# Editing an antibody Fv against nicotinic acid mononucleotide adenyltransferase

The target was nicotinic acid mononucleotide adenyltransferase from Flavobacteriaceae, possibly a single domain of it: MKNLILIFAMLFTATLMAQNDKPLLEKEGDMVKATYYHDNGEIAQIGFYKDGKVHGKWKAYNLSGKKIAMGQYENGKKIGKWFFWTEDGTLNEVDYNDSRIVNVTKWKNSNPVVINK

The starting heavy (HC) and light (LC) chains, each numbered sequentially, were: VH: EVQLQESGPSLVKPSQTLSLTCSVTGDSITRNGWSWIRKFPGNKLEYMGYIFISGRTYYHPSLKSRISITRDTSKNQYYLQLNSVTTEDTATYYCARIRMDYWGQGTSVTVSS VL: DIVLTQSPATLSVTPGDSVSLSCRASQSISNILHWYQQKSHESPRLLIKYATTSMSGIPSRFSGSGSGTDFTLSINSVETEDFGMYFCQQVNSKPFTFGGGTKLEIK

This is the structural model for those sequences.
Amino acid sequence: MKNLILIFAMLFTATLMAQNDKPLLEKEGDMVKATYYHDNGEIAQIGFYKDGKVHGKWKAYNLSGKKIAMGQYENGKKIGKWFFWTEDGTLNEVDYNDSRIVNVTKWKNSNPVVINK
Amino acid sequence: EVQLQESGPSLVKPSQTLSLTCSVTGDSITRNGWSWIRKFPGNKLEYMGYIFISGRTYYHPSLKSRISITRDTSKNQYYLQLNSVTTEDTATYYCARIRMDYWGQGTSVTVSS
Amino acid sequence: DIVLTQSPATLSVTPGDSVSLSCRASQSISNILHWYQQKSHESPRLLIKYATTSMSGIPSRFSGSGSGTDFTLSINSVETEDFGMYFCQQVNSKPFTFGGGTKLEIK
């Protein structure tokens, strides 16, 4: 019970990377594309802002450039399916509604280990 | 194709300031970070520092009191300034993109009286 | 500072030989290690990033392995254009550091 709650909290906060540098901002239509970088120059996060809030598809990467999170925001909040990869290659598929967790499915070696609905 | 080219003096007297320019083509100076590396006699490489996309700089702690890395986005160039040089600053100086995938040719600098 | 120790300092081989170059870190750097080739009168060339990932255009005879503290660059069937200096670099922790290099030379 405690470990599952901690895992959910970590998944929620794992899309928030400690960044002490400004992103590269590029205008794309009515949105602004933002690219955040690690200190070694690899992409740390890439996504969009609309009206000053996170919006659209967002991806996060570790120091070696491997994807560790991806999903979608709407009006500053997580929506739909989000994907989180742990260092051991486990995939956590999380369904969000308005930044609240609705369901979690865990995949290992392309097979579900734990299915939550 | 991204290309980098160093330019500057090949000889600098002790106590003076070493100033080098890196000219970048095939990439915008504001879309990446940019590094300076030097290679001493005897094949020792030292990562000197970088200027990041945001303009934030990082300097090797041993150089922090005498180094400055700057850029001019209108010229698509970035610069190394190393103050108060000694003969121990004699090296080949390289500019490189921060991910280290593109390097300049290198420029040899001798510090001698 | 993280010290990278490369060995051997010099490796004398005949074209066609297969060789391994060692890089050992003074503490774990995960897989955050790069390999460079530098031939006479040239700048360094990034061969392998993150211990095992070959850069585009690098011949398949070059490969990297290892993680943590022990890393290896392997060259299967050395060709005459491969002679020169080889350096490892860690970018796990500041200050970023290079190894002392291995000179690959013709026997």

Every structure and every effect on binding described here came from computation, not from experiment.

## CDR-H1 and the aromatic side chains

When HC Arg31→His was applied in the first step, contact with the target was predicted to persist essentially unchanged. The arginine, in CDR-H1, had formed a salt bridge with target Glu26, whereas the shorter, mostly neutral histidine only grazed Glu26 and Tyr37. The salt bridge therefore appeared to contribute little. The starting design remained the parent sequence, the best so far and the basis for the next edit.

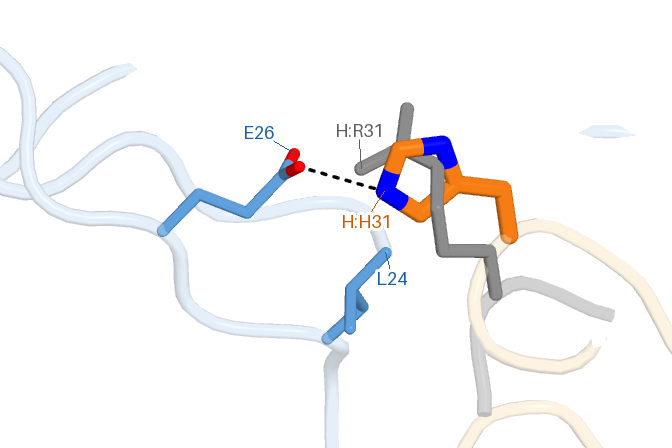
HC Arg31→His near target Leu24 and Glu26, with the old side chain in gray, the new one in orange and the target's residues in blue. Only one of the repeated predictions is pictured each time, with dashes for its possible hydrogen bonds; the text follows the consensus of the predictions, so the two can differ.

In the HC Phe52→Trp/LC Phe96→Ser variant, the modelled interaction was weakened. HC Phe52, in CDR-H2, had rested against target Asp21 and Tyr37, while LC Phe96, in CDR-L3, had just brushed Asp39 and Asn40. The variant could not be placed reliably on the target. Either the larger indole or the loss of the light-chain ring could have been responsible, and neither edit was kept.

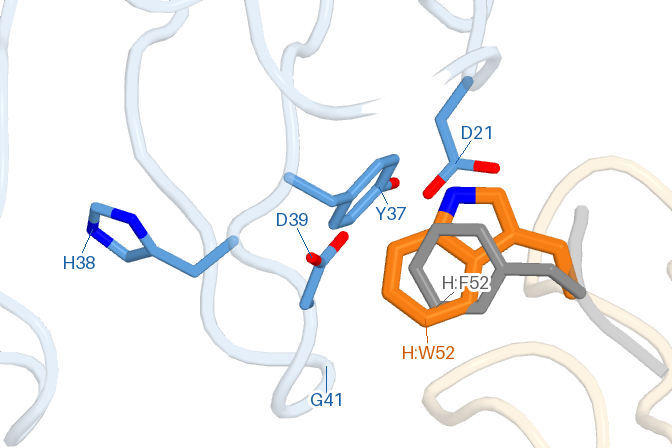
HC Phe52→Trp beside target Asp21, Tyr37 and Asp39.

Swapping in LC Ile32→Tyr/LC Phe96→Asn was expected to leave the Fv about as good a binder as before. In CDR-L1, the tyrosine preserved the isoleucine's contact with target Leu63 and also reached Ser64, while LC Asn96 made no lasting contact. The ring at LC 96 seemed dispensable here, although a gain and a loss might have cancelled. The parent sequence stood.

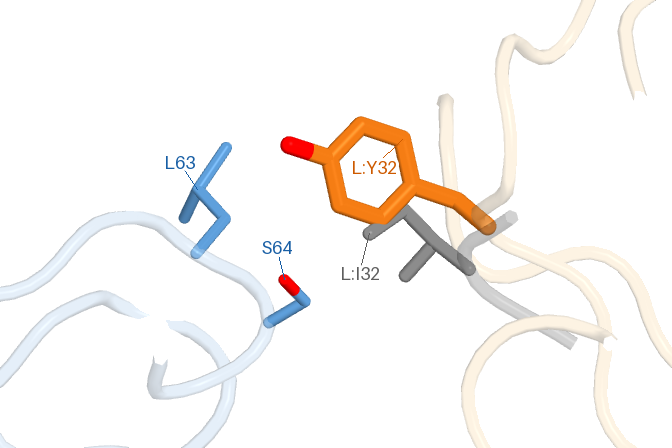
LC Ile32→Tyr next to target Leu63 and Ser64.

## CDR-H2 and CDR-H3 at the target's acidic loops

With HC Ile98→Tyr applied, contact with the target was predicted to weaken, and the edit was dropped. The CDR-H3 isoleucine had lain against target Gly41, but no dependable bound arrangement emerged for tyrosine. Because glycine lets a partner approach the backbone closely, there may have been too little room for a long aromatic side chain.

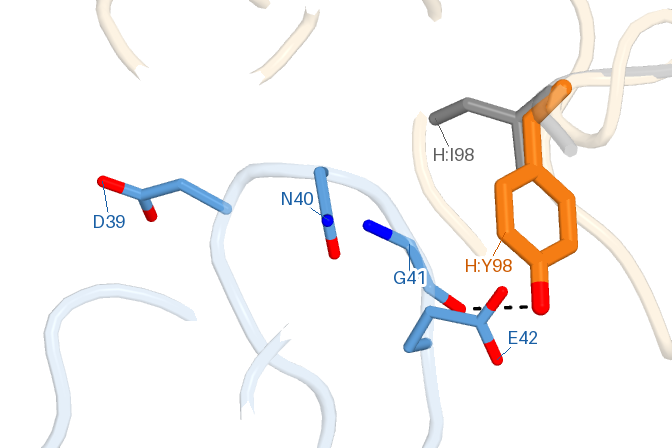
HC Ile98→Tyr at the target loop from Asp39 to Glu42.

In the HC Ser54→Asn variant, the computed interaction was also weakened. The CDR-H2 serine had hydrogen-bonded to target Asp21 and touched Lys22. The asparagine's placement was uncertain, but its amide, held on a short stem, may have been unable to copy the hydroxyl's geometry or reach another partner. Serine was retained.

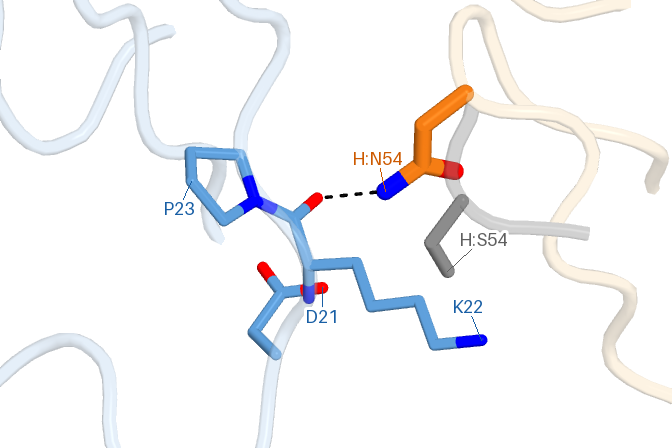
HC Ser54→Asn near target Asp21, Lys22 and Pro23.

Swapping in HC Phe52→Val left the Fv a weaker predicted binder, with no well-defined position on the target. Valine is hydrophobic but short and branched, and probably could not cover the surface that the flat ring had covered between target Asp21 and Tyr37. The edit was discarded.

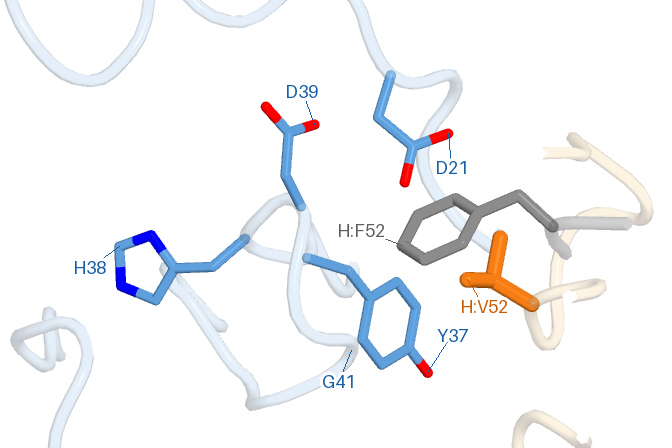
HC Phe52→Val facing target Asp21, Tyr37 and Gly41.

When HC Arg56→Trp/LC Phe96→Leu was applied, contact with the target was expected to weaken. The CDR-H2 arginine had formed salt bridges with target Asp21 and Asp39, which tryptophan cannot do, and LC Phe96 had made only glancing contact. Lost charge pairing or added bulk might explain the result, but the bound geometry was unresolved and the two edits could not be separated. Both were set aside.

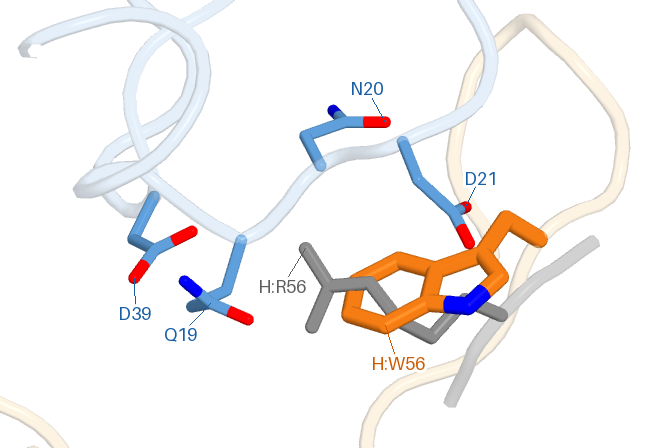
HC Arg56→Trp near target Gln19, Asn20, Asp21 and Asp39.

In the HC Arg99→Glu variant, the modelled interaction was weakened. This CDR-H3 arginine had leaned on target Gly41 and hydrogen-bonded to its backbone. The variant yielded no trustworthy complex, plausibly because it brought a negative charge to a target loop already carrying Asp39 and Glu42. Arginine stayed.

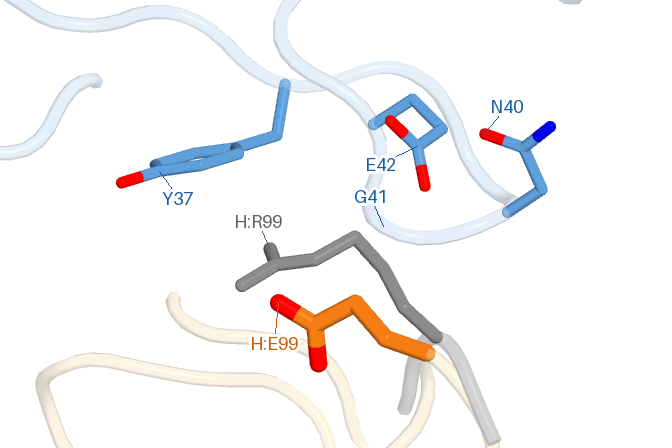
HC Arg99→Glu beside target Asn40, Gly41 and Glu42.

Swapping in HC Phe52→Tyr was predicted to give a weaker binder, again without a reliable fit, and the edit was rejected. Tyrosine adds only a hydroxyl to the ring that had met target Asp21 and Tyr37, but that group needs both space and a hydrogen-bonding partner. Together with the valine result, this suggested a snug site suited to phenylalanine.

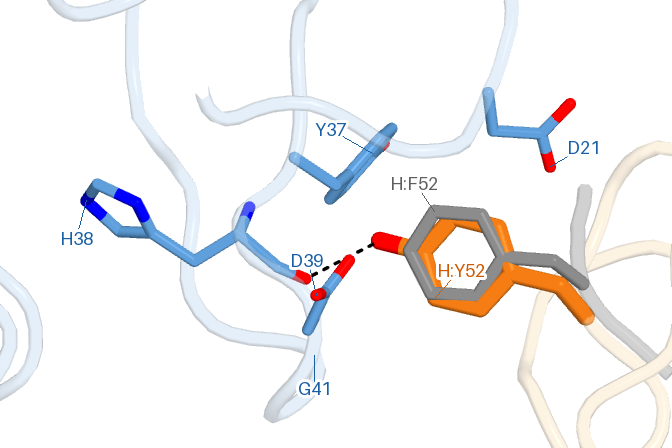
HC Phe52→Tyr among target Asp21, Tyr37, His38 and Asp39.

## CDR-H1 and CDR-L2

When HC Arg31→Tyr/LC Tyr50→Arg was applied, predicted contact with the target stayed about the same. HC Tyr31 exchanged the salt bridge to target Glu26 for packing against Leu24. In CDR-L2, LC Tyr50 had hydrogen-bonded to target Asn40, Glu42 and the Leu63 backbone; arginine instead paired its charge with Glu42 and still touched Ser64. Meanwhile, LC Val91 gained a backbone hydrogen bond with target Asn40, and LC Phe96 settled against the same residue. Gains and losses apparently balanced, and the parent sequence was unchanged.

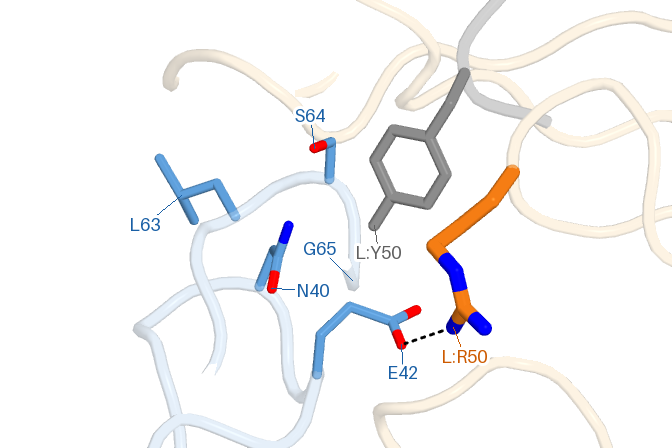
LC Tyr50→Arg near target Asn40, Glu42, Leu63 and Ser64.

In the HC Arg31→Met variant, the computed interaction was largely preserved. Methionine gave up the salt bridge with target Glu26 and only skimmed Leu24. The edit was not adopted, but it supported the view that this position was peripheral and tolerant of varied chemistry.

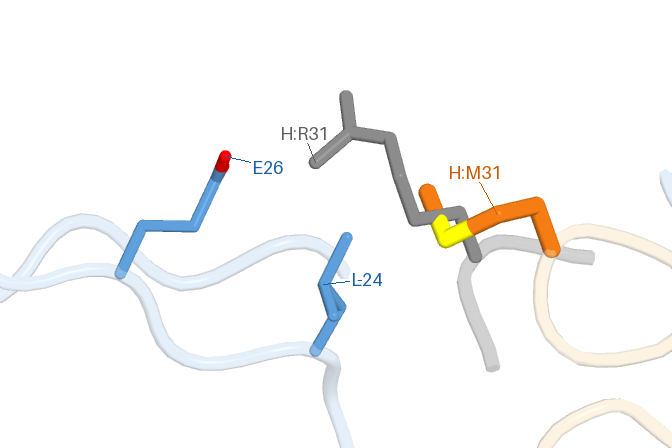
HC Arg31→Met near target Leu24 and Glu26.

Swapping in HC Thr30→Lys was expected to leave a roughly equal binder. Neither side chain at this CDR-H1 position made persistent contact with the target, so the added positive charge seemingly had no partner. Threonine remained.

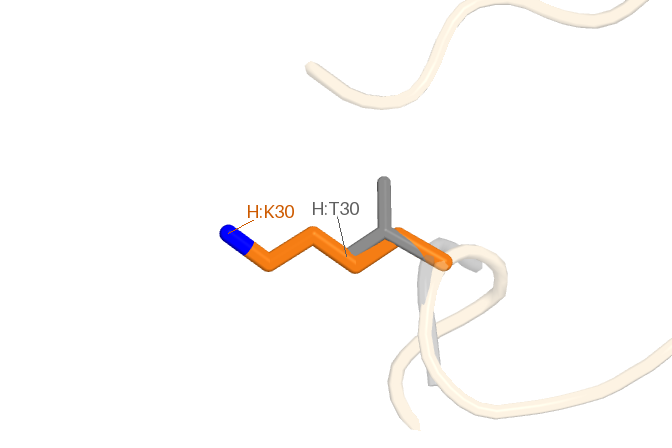
HC Thr30→Lys, with no target residue close enough to be drawn.

## CDR-H2 and CDR-L3

When HC Ser54→Gln/LC Asn92→Trp was applied, contact with the target was predicted to strengthen. HC Gln54 traded the serine's contacts with target Asp21 and Lys22 for a hydrogen bond to the Pro23 backbone, perhaps reachable because glutamine is one methylene longer than the asparagine tried earlier. In CDR-L3, LC Asn92 had made no stable contact, whereas tryptophan laid its broad hydrophobic ring against target Leu63. LC Phe96 also closed on target Asn40, while HC Phe52 lost contact with Asp21. Neither edit could be credited alone, and the pair entered the parent sequence together.

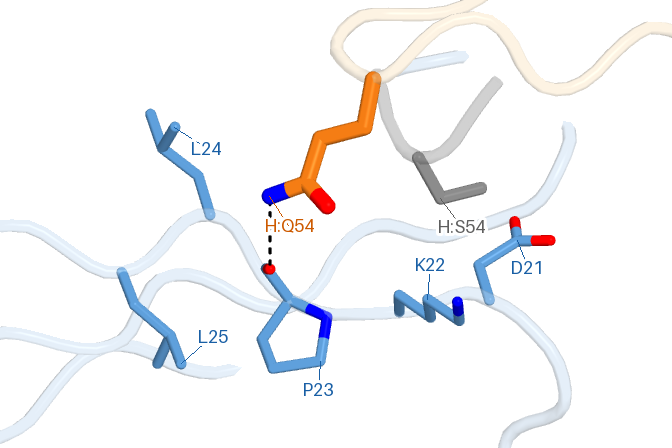
HC Ser54→Gln along the target segment from Asp21 to Leu25.

In the HC Ile53→Asn variant of this new parent sequence, the modelled interaction was more or less preserved. Both side chains sat against target Tyr37, so this CDR-H2 contact did not seem to demand a hydrophobic residue. HC Tyr50 gained a hydrogen bond to target Asp39 and HC Gln54 touched Lys22, without a net advantage. Isoleucine was kept.

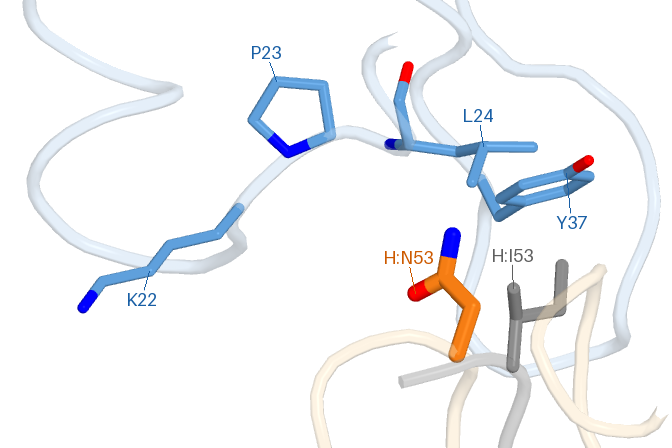
HC Ile53→Asn beside target Leu24 and Tyr37.

Swapping in LC Lys94→Arg made the Fv a stronger predicted binder, and the edit was carried forward. Both CDR-L3 side chains lay against target Asp39 and formed a salt bridge with it. Elsewhere, HC Tyr50 gained a hydrogen bond to the Asp39 backbone, while HC Arg99 lost its bond to the Gly41 backbone. These contacts did not clearly explain the improvement, though arginine's planar guanidinium group can engage a carboxylate more extensively than lysine's amine.

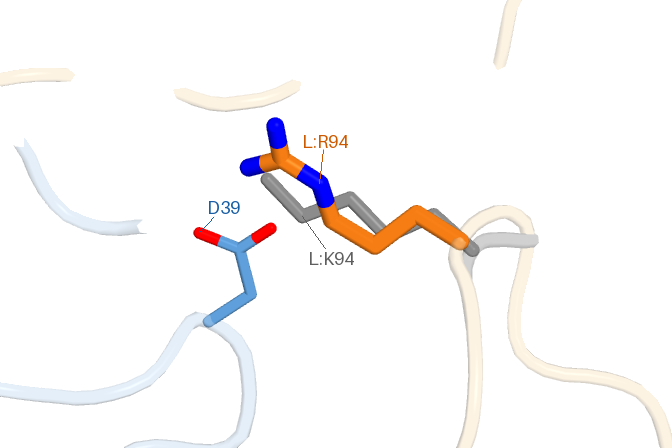
LC Lys94→Arg opposite target Asp39.

When HC Arg56→Tyr was applied, contact with the target was expected to strengthen, and this edit too joined the parent sequence. By this step, the arginine was hydrogen-bonded to target Asn20 and salt-bridged to Asp21. Tyrosine instead lay against both residues and hydrogen-bonded to the Gln19 backbone. HC Tyr50 and HC Phe52 also came to rest on target Asn20, the former adding a hydrogen bond. A closer fit around this loop apparently outweighed the lost charge. The earlier tryptophan was larger, lacked the hydroxyl and was tried with a second edit in a different background, so its result had not ruled out aromatic residues.

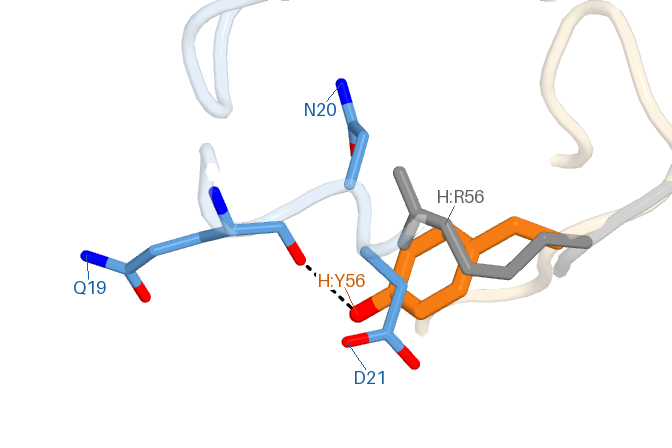
HC Arg56→Tyr against target Gln19, Asn20 and Asp21.

## The whole interface

The best design combined HC Ser54→Gln/HC Arg56→Tyr/LC Asn92→Trp/LC Lys94→Arg. It was predicted to bind far better than the starting Fv, although confidence in the modelled interface was only moderate.

Its sequence was: VH: EVQLQESGPSLVKPSQTLSLTCSVTGDSITRNGWSWIRKFPGNKLEYMGYIFIQGYTYYHPSLKSRISITRDTSKNQYYLQLNSVTTEDTATYYCARIRMDYWGQGTSVTVSS VL: DIVLTQSPATLSVTPGDSVSLSCRASQSISNILHWYQQKSHESPRLLIKYATTSMSGIPSRFSGSGSGTDFTLSINSVETEDFGMYFCQQVWSRPFTFGGGTKLEIK

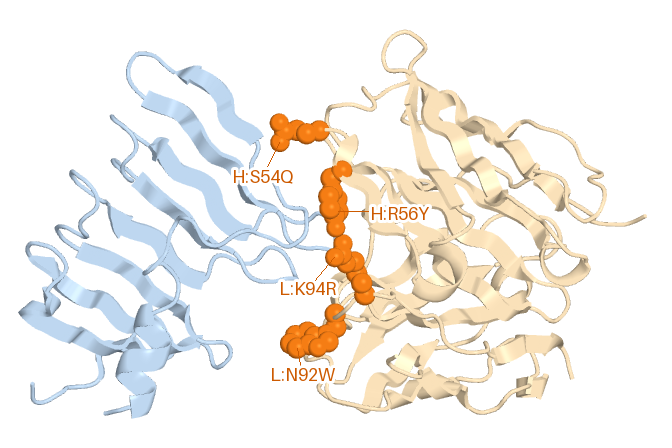
The final complex, with the target in pale blue, the binder in pale orange and the side chains that differ from the start as orange spheres.

## What the target asks of a binder

The predictions favored shape fit and hydrogen bonding along the target's Gln19–Leu24 segment. Tyrosines at HC 50 and HC 56 supplied both around Asn20, while glutamine at HC 54 reached the Pro23 backbone and Leu24. Phenylalanine was preferred at HC 52, against target Asn20, Tyr37 and Gly41, with a more tolerant contact to Tyr37 at HC 53.

At the target's Asp39–Glu42 loop, they favored arginine at LC 94 for Asp39 and the compact isoleucine at HC 98 for Asn40 and Gly41, supported by LC Val91 and LC Phe96. LC Tyr50 linked target Glu42 to Leu63 and Ser64. Leu63 offered a hydrophobic surface for LC Ile32 and LC Trp92, although the tryptophan was only assessed together with HC Gln54.

Edits at HC 30 and HC 31 made little predicted difference. The choices to avoid were valine or tyrosine at HC 52, asparagine at HC 54, tyrosine at HC 98 and a negative charge at HC 99. Tryptophan at HC 52 or HC 56 was also disfavored, with less certainty because each came with a second edit.